# Tuning a nanobody against an Aquisalinus DUF1499 protein

The starting design is a 121-residue nanobody modelled against a DUF1499 domain-containing protein from Aquisalinus, of which the sequence here may be a single domain. All structures and binding outcomes are computed predictions, with nothing measured.

Target: MIDFLTFTRPSRPNNYLACTEEHCPKAGCDLPAPVFDVPLAQLVEAWEALIAEQPRLEETARSSDGWQREYVQRTRFLHLPDTITVRFVAGEEGGLPATRVLLHSQARYGYYDFGVNKQRVLGWLADLERRLPLK

Starting nanobody: QVQLVESGGGLVQAGGSLRLSCAASGFTSNIVVMWWYRQAPGKEREWVAAIFVRSGSTWYADSVKGRFTISRDNAKNTVYLQMNSLKPEDTAVYYCNVDVRVSRFGLKEYWGQGTQVTVSA

Structure prediction before any mutation:
């Protein structure tokens, strides 16, 4: 499973990373890791509902604290593996509980991913947002 | 199909302000995220700001945070980029980009043709 603090990204255009300079000091981020204005447990519940709807997806690892998880999603026809890693970081916004989501998606094989990893990260973050109260 | 038309680019002095607009037309009901990107001469295209259409949540690149504001007019399917305290290093072609949900699990990306912003010292 990725260690975000030491992680360096592949040079190929076949991955997408939502993180921060603090959490990924050795990797360039494609998107700042979003913060959701809900407690960690509520965000994780919404995440698990989102994950349960995803096709051809299995959880392959989980950290001992349970807040970092790894998944593999396989493509429909060739069954090629993409590896996804999420980390939930508890925090506060204006004195209220908030949760930051670190998210990386990478094709295992091939040089180009044709935007699949970007699409997954953005699509999953949008779906996560839909499962939470509007601000 | 989604078509994107940027406007509002131009020449401005350092420290000045400029407002870019991007009008989306076509099948716009499924737009999930709207973006501003920029590309300076000899450099790779980079994202600048994004807004999620449903929530209005916004994100900014560190280089523009506090100076640029992305916003959206829900009624017009138009996204704006308010650029304040402009610097010569902000000189670039600015591109509008949208991600549109085309299936239960898929997004498709559409690009505008870009608008030039030039910031003089």
């Amino acid at each position: 499973m990725i260690d975000f603090l030491t992680f360096t990204r592949p040079s190929r255009p076949n991955n997408y990373l939502a993180c921060t300079e603090e959490h990924c000091p050795k990797a360039g981020c494609d998107l700042p890791a979003p913060v959701f204005d809900v407690p960690l447990a509520q965000l994780v519940e919404a995440w698990e509902a989102l994950i349960a709807e995803q096709p051809r997806l299995e959880e392959t690892a989980r950290s001992s604290d349970g807040w970092q998880r790894e998944y593999v999603q396989r493509t429909r026809f060739l069954h090629l593996p993409d590896t996804i890693t999420v980390r939930f970081v508890a925090g506060e916004e204006g004195g209220l509980p908030a949760t930051r989501v670190l998210l990386h998606s990478q094709a295992r094989y091939g040089y180009y991913d044709f935007g699949v990893n970007k699409q997954r990260v953005l699509g999953w973050l949008a779906d996560l947002e839909r499962r939470l109260p509007l601000k | 199909q989604v078509q994107l038309v940027e406007s509002g680019g131009g020449l401005v002095q350092a420290g000045g302000s400029l407002r870019l607009s991007c009008a989306a037309s076509g099948f716009t009901s499924n737009i999930v995220v709207m973006w501003w990107y920029r590309q300076a001469p000899g450099k790779e295209r980079e994202w600048v700001a994004a807004i999620f259409v449903r929530s209005g949540s916004t994100w900014y690149a560190d280089s523009v945070k506090g100076r640029f504001t992305i916003s959206r007019d829900n009624a017009k399917n138009t996204v704006y980029l308010q650029m304040n305290s402009l610097k010569p290093e902000d000189t670039a072609v600015y591109y509008c980009n949208v991600d549109v949900r085309v299936s239960r699990f898929g997004l498709k990306e559409y690009w505008g043709q870009g608008t030039q912003v030039t910031v003089s010292a």

Numbering runs sequentially along each chain, with no antibody scheme. The nanobody sits along the target helix spanning K118 to R130. Its CDR2 meets the end around E129, while CDR3 forms salt bridges with the target's K118, D127 and, off to the side, E53. Nanobody residues W35, W47 and W59 gather around L31 in a neighbouring target loop.

Each mutant is compared with the parent sequence, meaning the best design so far. Changes always refer to nanobody residues.

## R54→K

R54, in CDR2, hydrogen-bonds to the backbone of target E129 and rests against R130 and L134, bringing its positive charge close to that of R130. The R54→K mutant's predicted binding falls far short of the parent sequence's.

No reliable pose emerges, and R54 stays. Lysine keeps the charge but lacks arginine's broad, flat tip, so it may retain the repulsion while giving up useful contact.

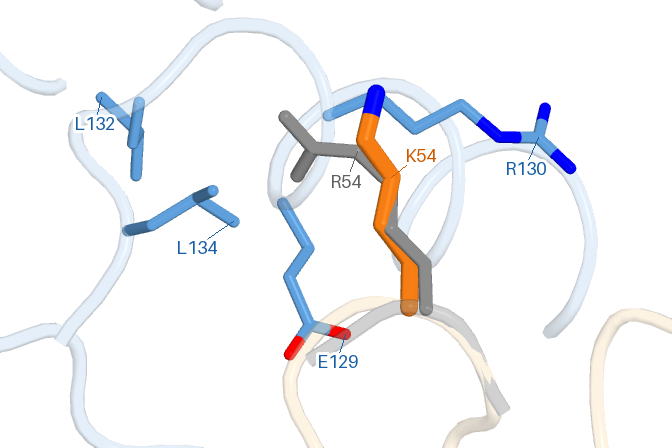
R54→K beside target E129, R130 and L134, with the old side chain in gray, the new one in orange and target residues in blue. Throughout, dashed lines are the polar contacts of just the one model drawn; only those that persist from model to model count as bonds in the text.

## R101→K

R101, in CDR3, forms a salt bridge with D127 on the target helix. With lysine here, predicted binding deteriorates relative to the parent sequence.

The mutant cannot be placed on the target with confidence and is dropped. Positive charge alone seems insufficient: arginine reaches farther and can engage both oxygens of a carboxylate.

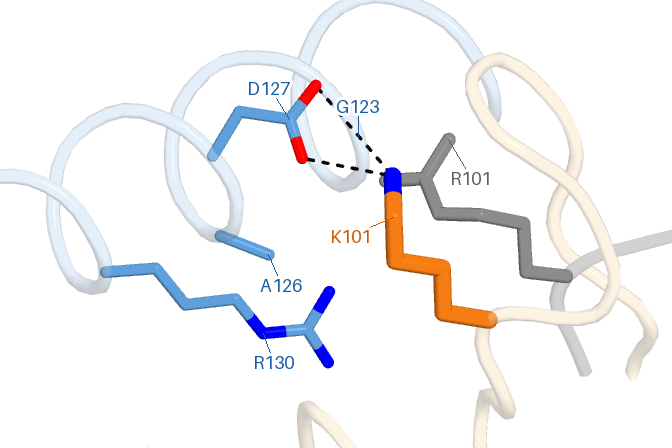
R101→K with target G123, A126, D127 and R130.

## S55→P

S55, in CDR2, lies against target E129 and hydrogen-bonds to it. Following S55→P, the complex is predicted to be less stable.

Its pose is uncertain, and serine is kept. Proline has neither a hydroxyl nor a backbone NH to offer the glutamate, and its ring may also distort the loop.

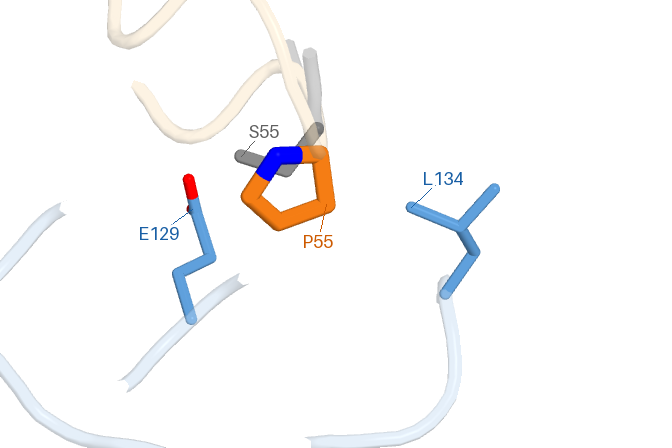
S55→P laid onto the earlier design's pose, near target E129 and L134.

## R101→H

This change again replaces the CDR3 arginine that pairs with target D127. Once R101→H is made, the nanobody is expected to grip the target far more loosely than the parent sequence does.

The model finds no convincing arrangement, so R101 remains. Histidine is shorter and mostly uncharged at neutral pH. Together with the lysine result, this suggests that D127 calls for both reach and charge.

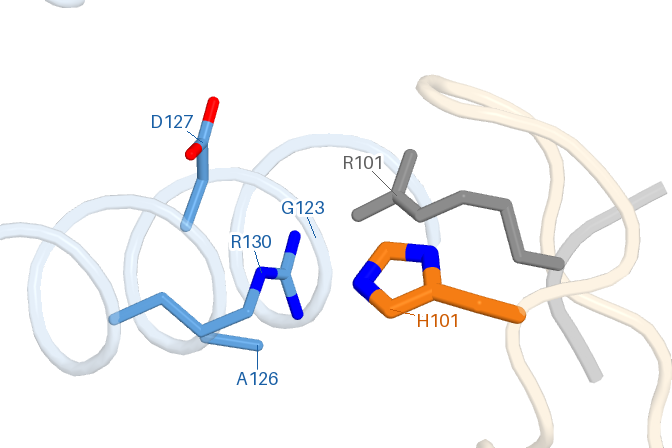
R101→H with target D127 and nearby G123, A126 and R130.

## R54→D

Here the charge is reversed at R54, which touches target E129, R130 and L134. With R54→D, modelled binding is severely compromised.

The mutant has no dependable pose and is set aside. Aspartate could in principle attract R130, but it is probably too short to cover the same surface, and it puts a negative charge near E129.

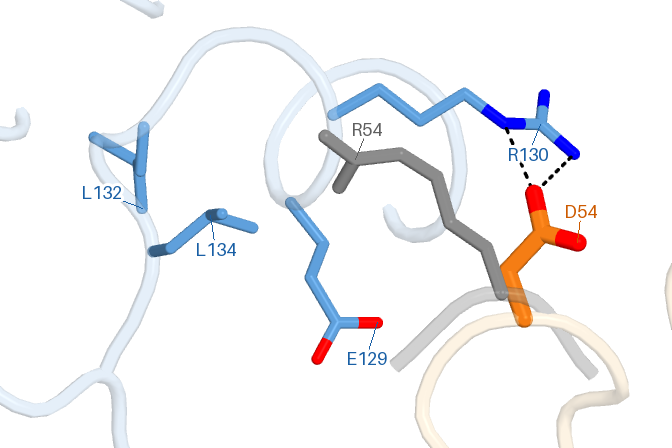
R54→D with target E129, R130, L132 and L134.

## D99→N

D99, in CDR3, only grazes target K118 and L122. The D99→N mutant outperforms the parent sequence in predicted binding.

N99 makes similarly faint contact, now with target Q119 and L122, so the contacts do not explain the gain. One possibility is that a neutral amide is easier to shield from water beside L122 than a carboxylate. The change is carried forward into the new parent sequence.

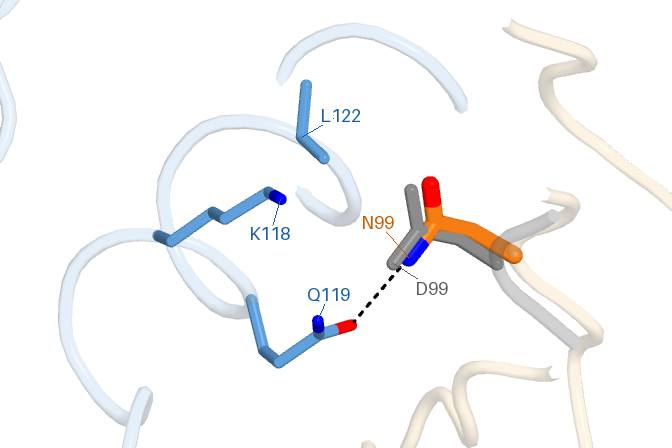
D99→N near target K118, Q119 and L122.

## S55→P with N99 in place

In the updated parent sequence, S55 still touches and hydrogen-bonds to target E129. Predicted binding deteriorates sharply when proline replaces it.

Again the pose is unresolved, and the change is discarded. A loss in both backgrounds supports the idea that this position needs a hydrogen-bond donor, a backbone free of proline's constraint, or both.

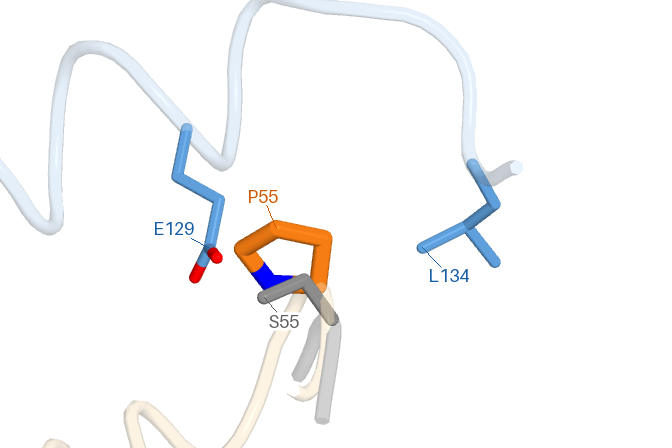
S55→P superimposed on the earlier design's pose, with target E129 and L134.

## R54→S

R54 now hydrogen-bonds to the backbones of target E129 and L132 and lies against E129, R130 and L134. Following R54→S, the computed complex is less stable than that of the parent sequence.

S54 makes a hydrogen bond to E129 but no longer covers R130 or L134, and nanobody W35 loses touch with target L31. A small polar group apparently cannot make up for the lost surface, so arginine is retained.

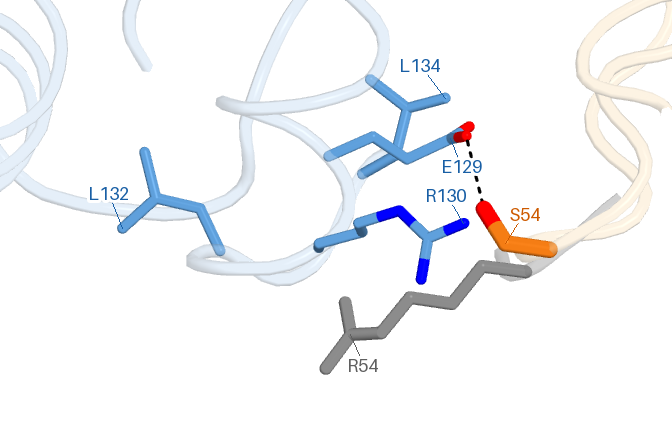
R54→S with target E129, R130, L132 and L134.

## L107→Q

L107, in CDR3, nestles against Q119, L122 and G123 on the target helix. Once L107→Q is made, the predicted grip is much looser than the parent sequence's.

No trustworthy pose is found, and leucine stays. Glutamine is similar in size but polar, which probably suits the nonpolar patch at L122 and G123 poorly.

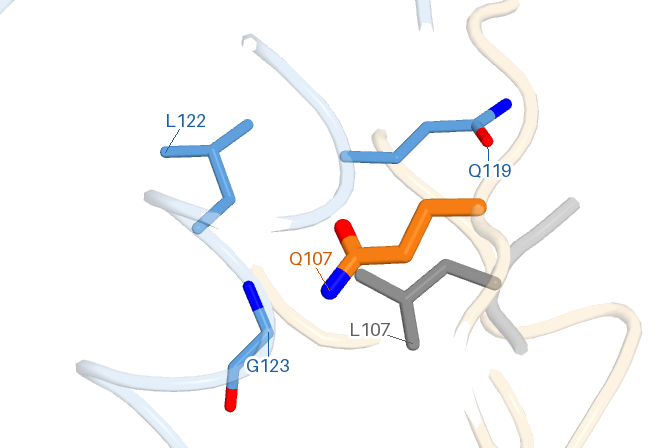
L107→Q against target Q119, L122 and G123.

## R54→Y

This change puts an aromatic ring in place of R54, which touches target E129, R130 and L134 and bonds to the backbone at E129 and L132. With R54→Y, modelled binding is improved.

Y54 lies against the same three side chains without those hydrogen bonds, while nanobody S55 loses its close fit against E129. Tyrosine plausibly supplies a broad, flat surface without repelling R130, and may stack with it. Size and shape therefore seem to matter more here than backbone bonding. Y54 joins N99 in the parent sequence.

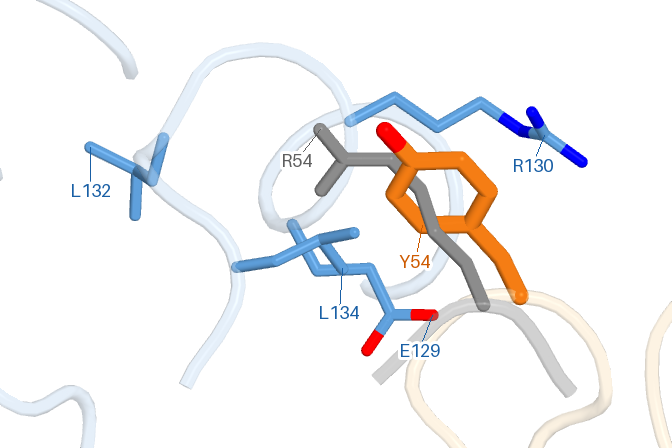
R54→Y beside target E129, R130, L132 and L134.

## F105→P

F105, in CDR3, rests on target E53, Q54 and P55, where a helix gives way to a loop. In the prediction, the F105→P mutant binds far more weakly than the parent sequence.

Its position on the target is left in doubt, and the change is rejected. Proline removes the large ring covering this patch and may also bend CDR3; this mutant cannot separate the two effects.

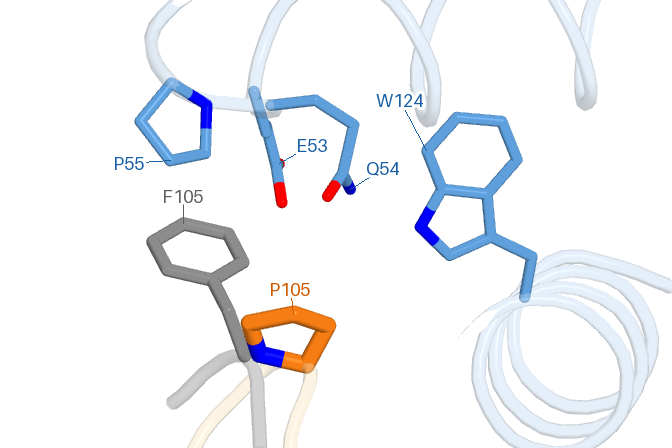
F105→P with target E53, Q54, P55 and W124.

## S57→R

S57, in CDR2, has no consistent contact with the target in the current parent sequence. With arginine here, predicted binding improves greatly.

R57 forms a salt bridge with target E129, hydrogen-bonds to the backbone of P32, and lies against P34 and L134. Its length and charge likely let it tie the target's helix and neighbouring loop to one nanobody residue.

The rest of the interface adjusts. Nanobody V33, W35 and S55 gain contact with target L122, K118 and E129, respectively, while W47, F52 and Y54 lose contact with P32, L125 and E129. R57 is carried forward with Y54 and N99.

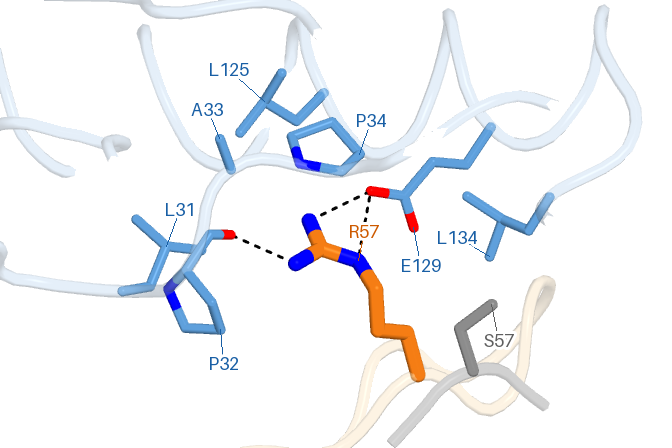
S57→R among target L31, P32, A33, P34, L125, E129 and L134.

## Y54→N

Y54 now leans mainly on target R130. Following Y54→N, the complex is predicted to be much less stable.

N54 only brushes R130 and L134. Nanobody W47 regains target D30 and P32, and F52 trades L31 for L125, while V33 and S55 lose their close contacts with L122 and E129. Asparagine is neutral like tyrosine, so removing the positive charge is evidently not enough; the broad side chain seems necessary too. Y54 is kept.

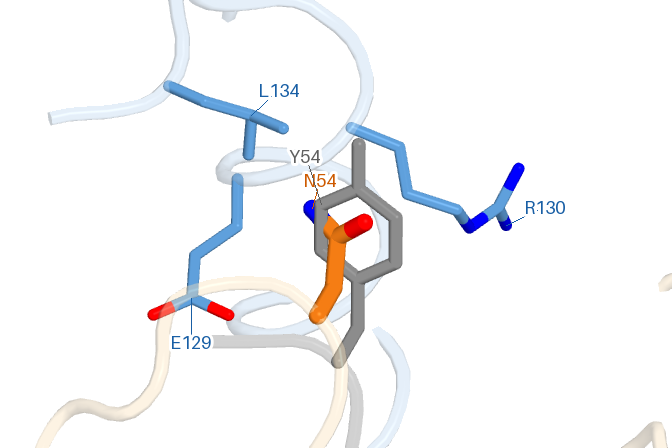
Y54→N near target E129, R130 and L134.

## L107→A

L107 sits against target Q119 and hydrogen-bonds to it through its own backbone. Once L107→A is made, the nanobody is expected to hold the target far more loosely than the parent sequence does.

A107 scarcely reaches Q119 and the pose shifts, so the change is dropped. With glutamine also unfavourable, the position appears to need both bulk and nonpolar character, perhaps to seat CDR3 on the helix.

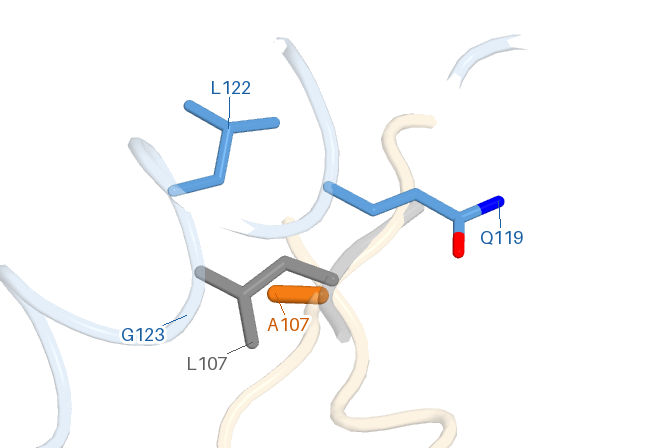
L107→A with target Q119, L122 and G123, the old binder laid onto the new pose.

## V33→I

V33, in CDR1, touches L122 on the target helix. If isoleucine takes its place, modelled binding is badly compromised.

I33 contacts target A126 instead, and the pose moves. Nanobody F52 gives up L31 and L122 for L125, and S55 loosens against E129. Y54 gains L134 and W59 gains P34, but these do not compensate. The extra carbon may be too much for a snug space, and valine stays.

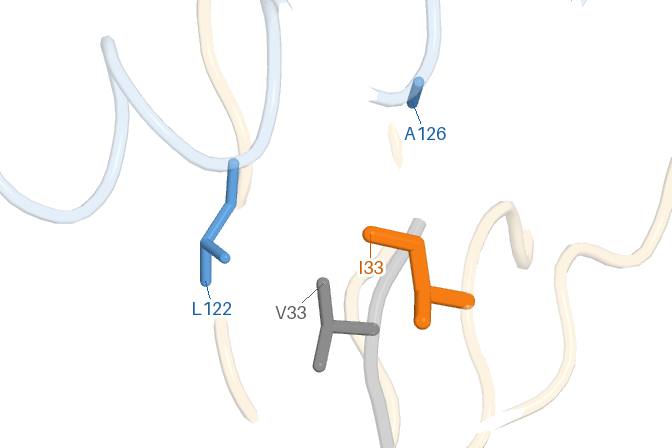
V33→I beside target L122 and A126.

## S55→Y

S55 fits against target E129 and hydrogen-bonds to it. The S55→Y mutant's predicted binding is far below that of the parent sequence.

Y55 touches target E129 and R130 but loses the hydrogen bond. Nanobody V33 parts from L122 and F52 from L31 and E129, although W47 picks up D30 and P32, and F52 picks up L125. Tyrosine's hydroxyl probably sits too far out to replace serine's. As with proline, a short-reach donor is lost, and the change is not kept.

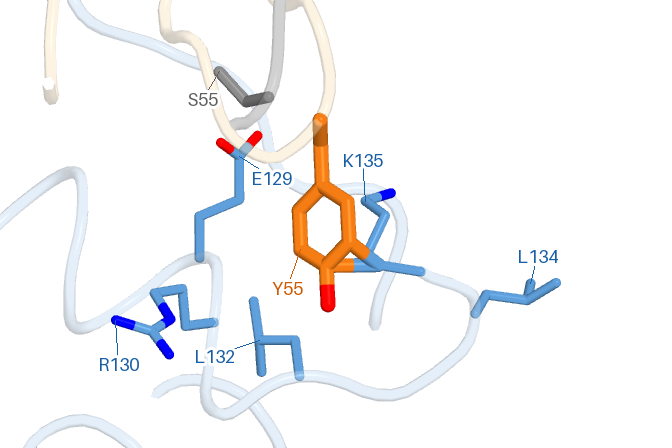
S55→Y with target E129, R130, L132, L134 and K135.

## The resulting design

The best design overall carries R54→Y + S57→R + D99→N. Its predicted binding is far better than the starting design's, and its interface is modelled with confidence.

Final nanobody: QVQLVESGGGLVQAGGSLRLSCAASGFTSNIVVMWWYRQAPGKEREWVAAIFVYSGRTWYADSVKGRFTISRDNAKNTVYLQMNSLKPEDTAVYYCNVNVRVSRFGLKEYWGQGTQVTVSA

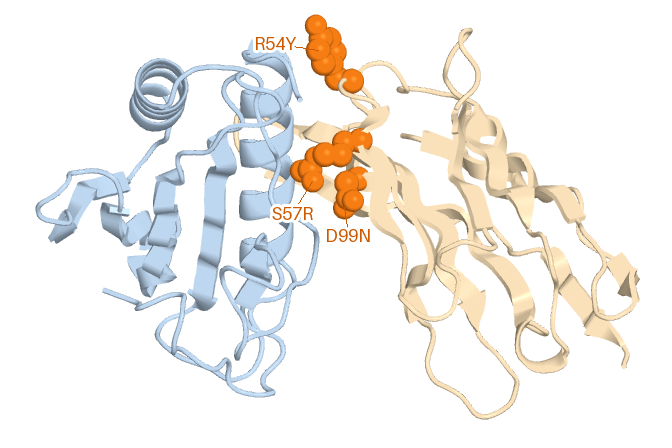
The whole final complex, with the target in pale blue, the nanobody in pale orange and the side chains that differ from the start as orange spheres.

## What this target wants from a binder

The predictions favor a binder that follows the target's K118–R130 helix and also engages the loop from L31 to P34. In CDR2, they favor a large, flat, neutral side chain at 54 against target R130, a small hydrogen-bond donor at 55 for E129, and arginine at 57 to link E129 with the loop.

In CDR3, they favor arginine at 101 for target D127, phenylalanine at 105 over E53–P55, and leucine at 107 against Q119. Asparagine is preferred to aspartate at 99, for reasons that remain unclear.

Target L122 is surrounded by nanobody V33, W35, F52 and W59, with the last two also covering L31. Target K118 takes a salt bridge from nanobody E109 and a hydrogen bond from framework Y37. Of these nanobody residues only V33 is tested, so the others' roles rest on modelled contacts alone.

The predictions argue against lysine or small side chains at 54, proline or tyrosine at 55, lysine or histidine at 101, proline at 105, a small or polar residue at 107, and even the modest enlargement from valine to isoleucine at 33.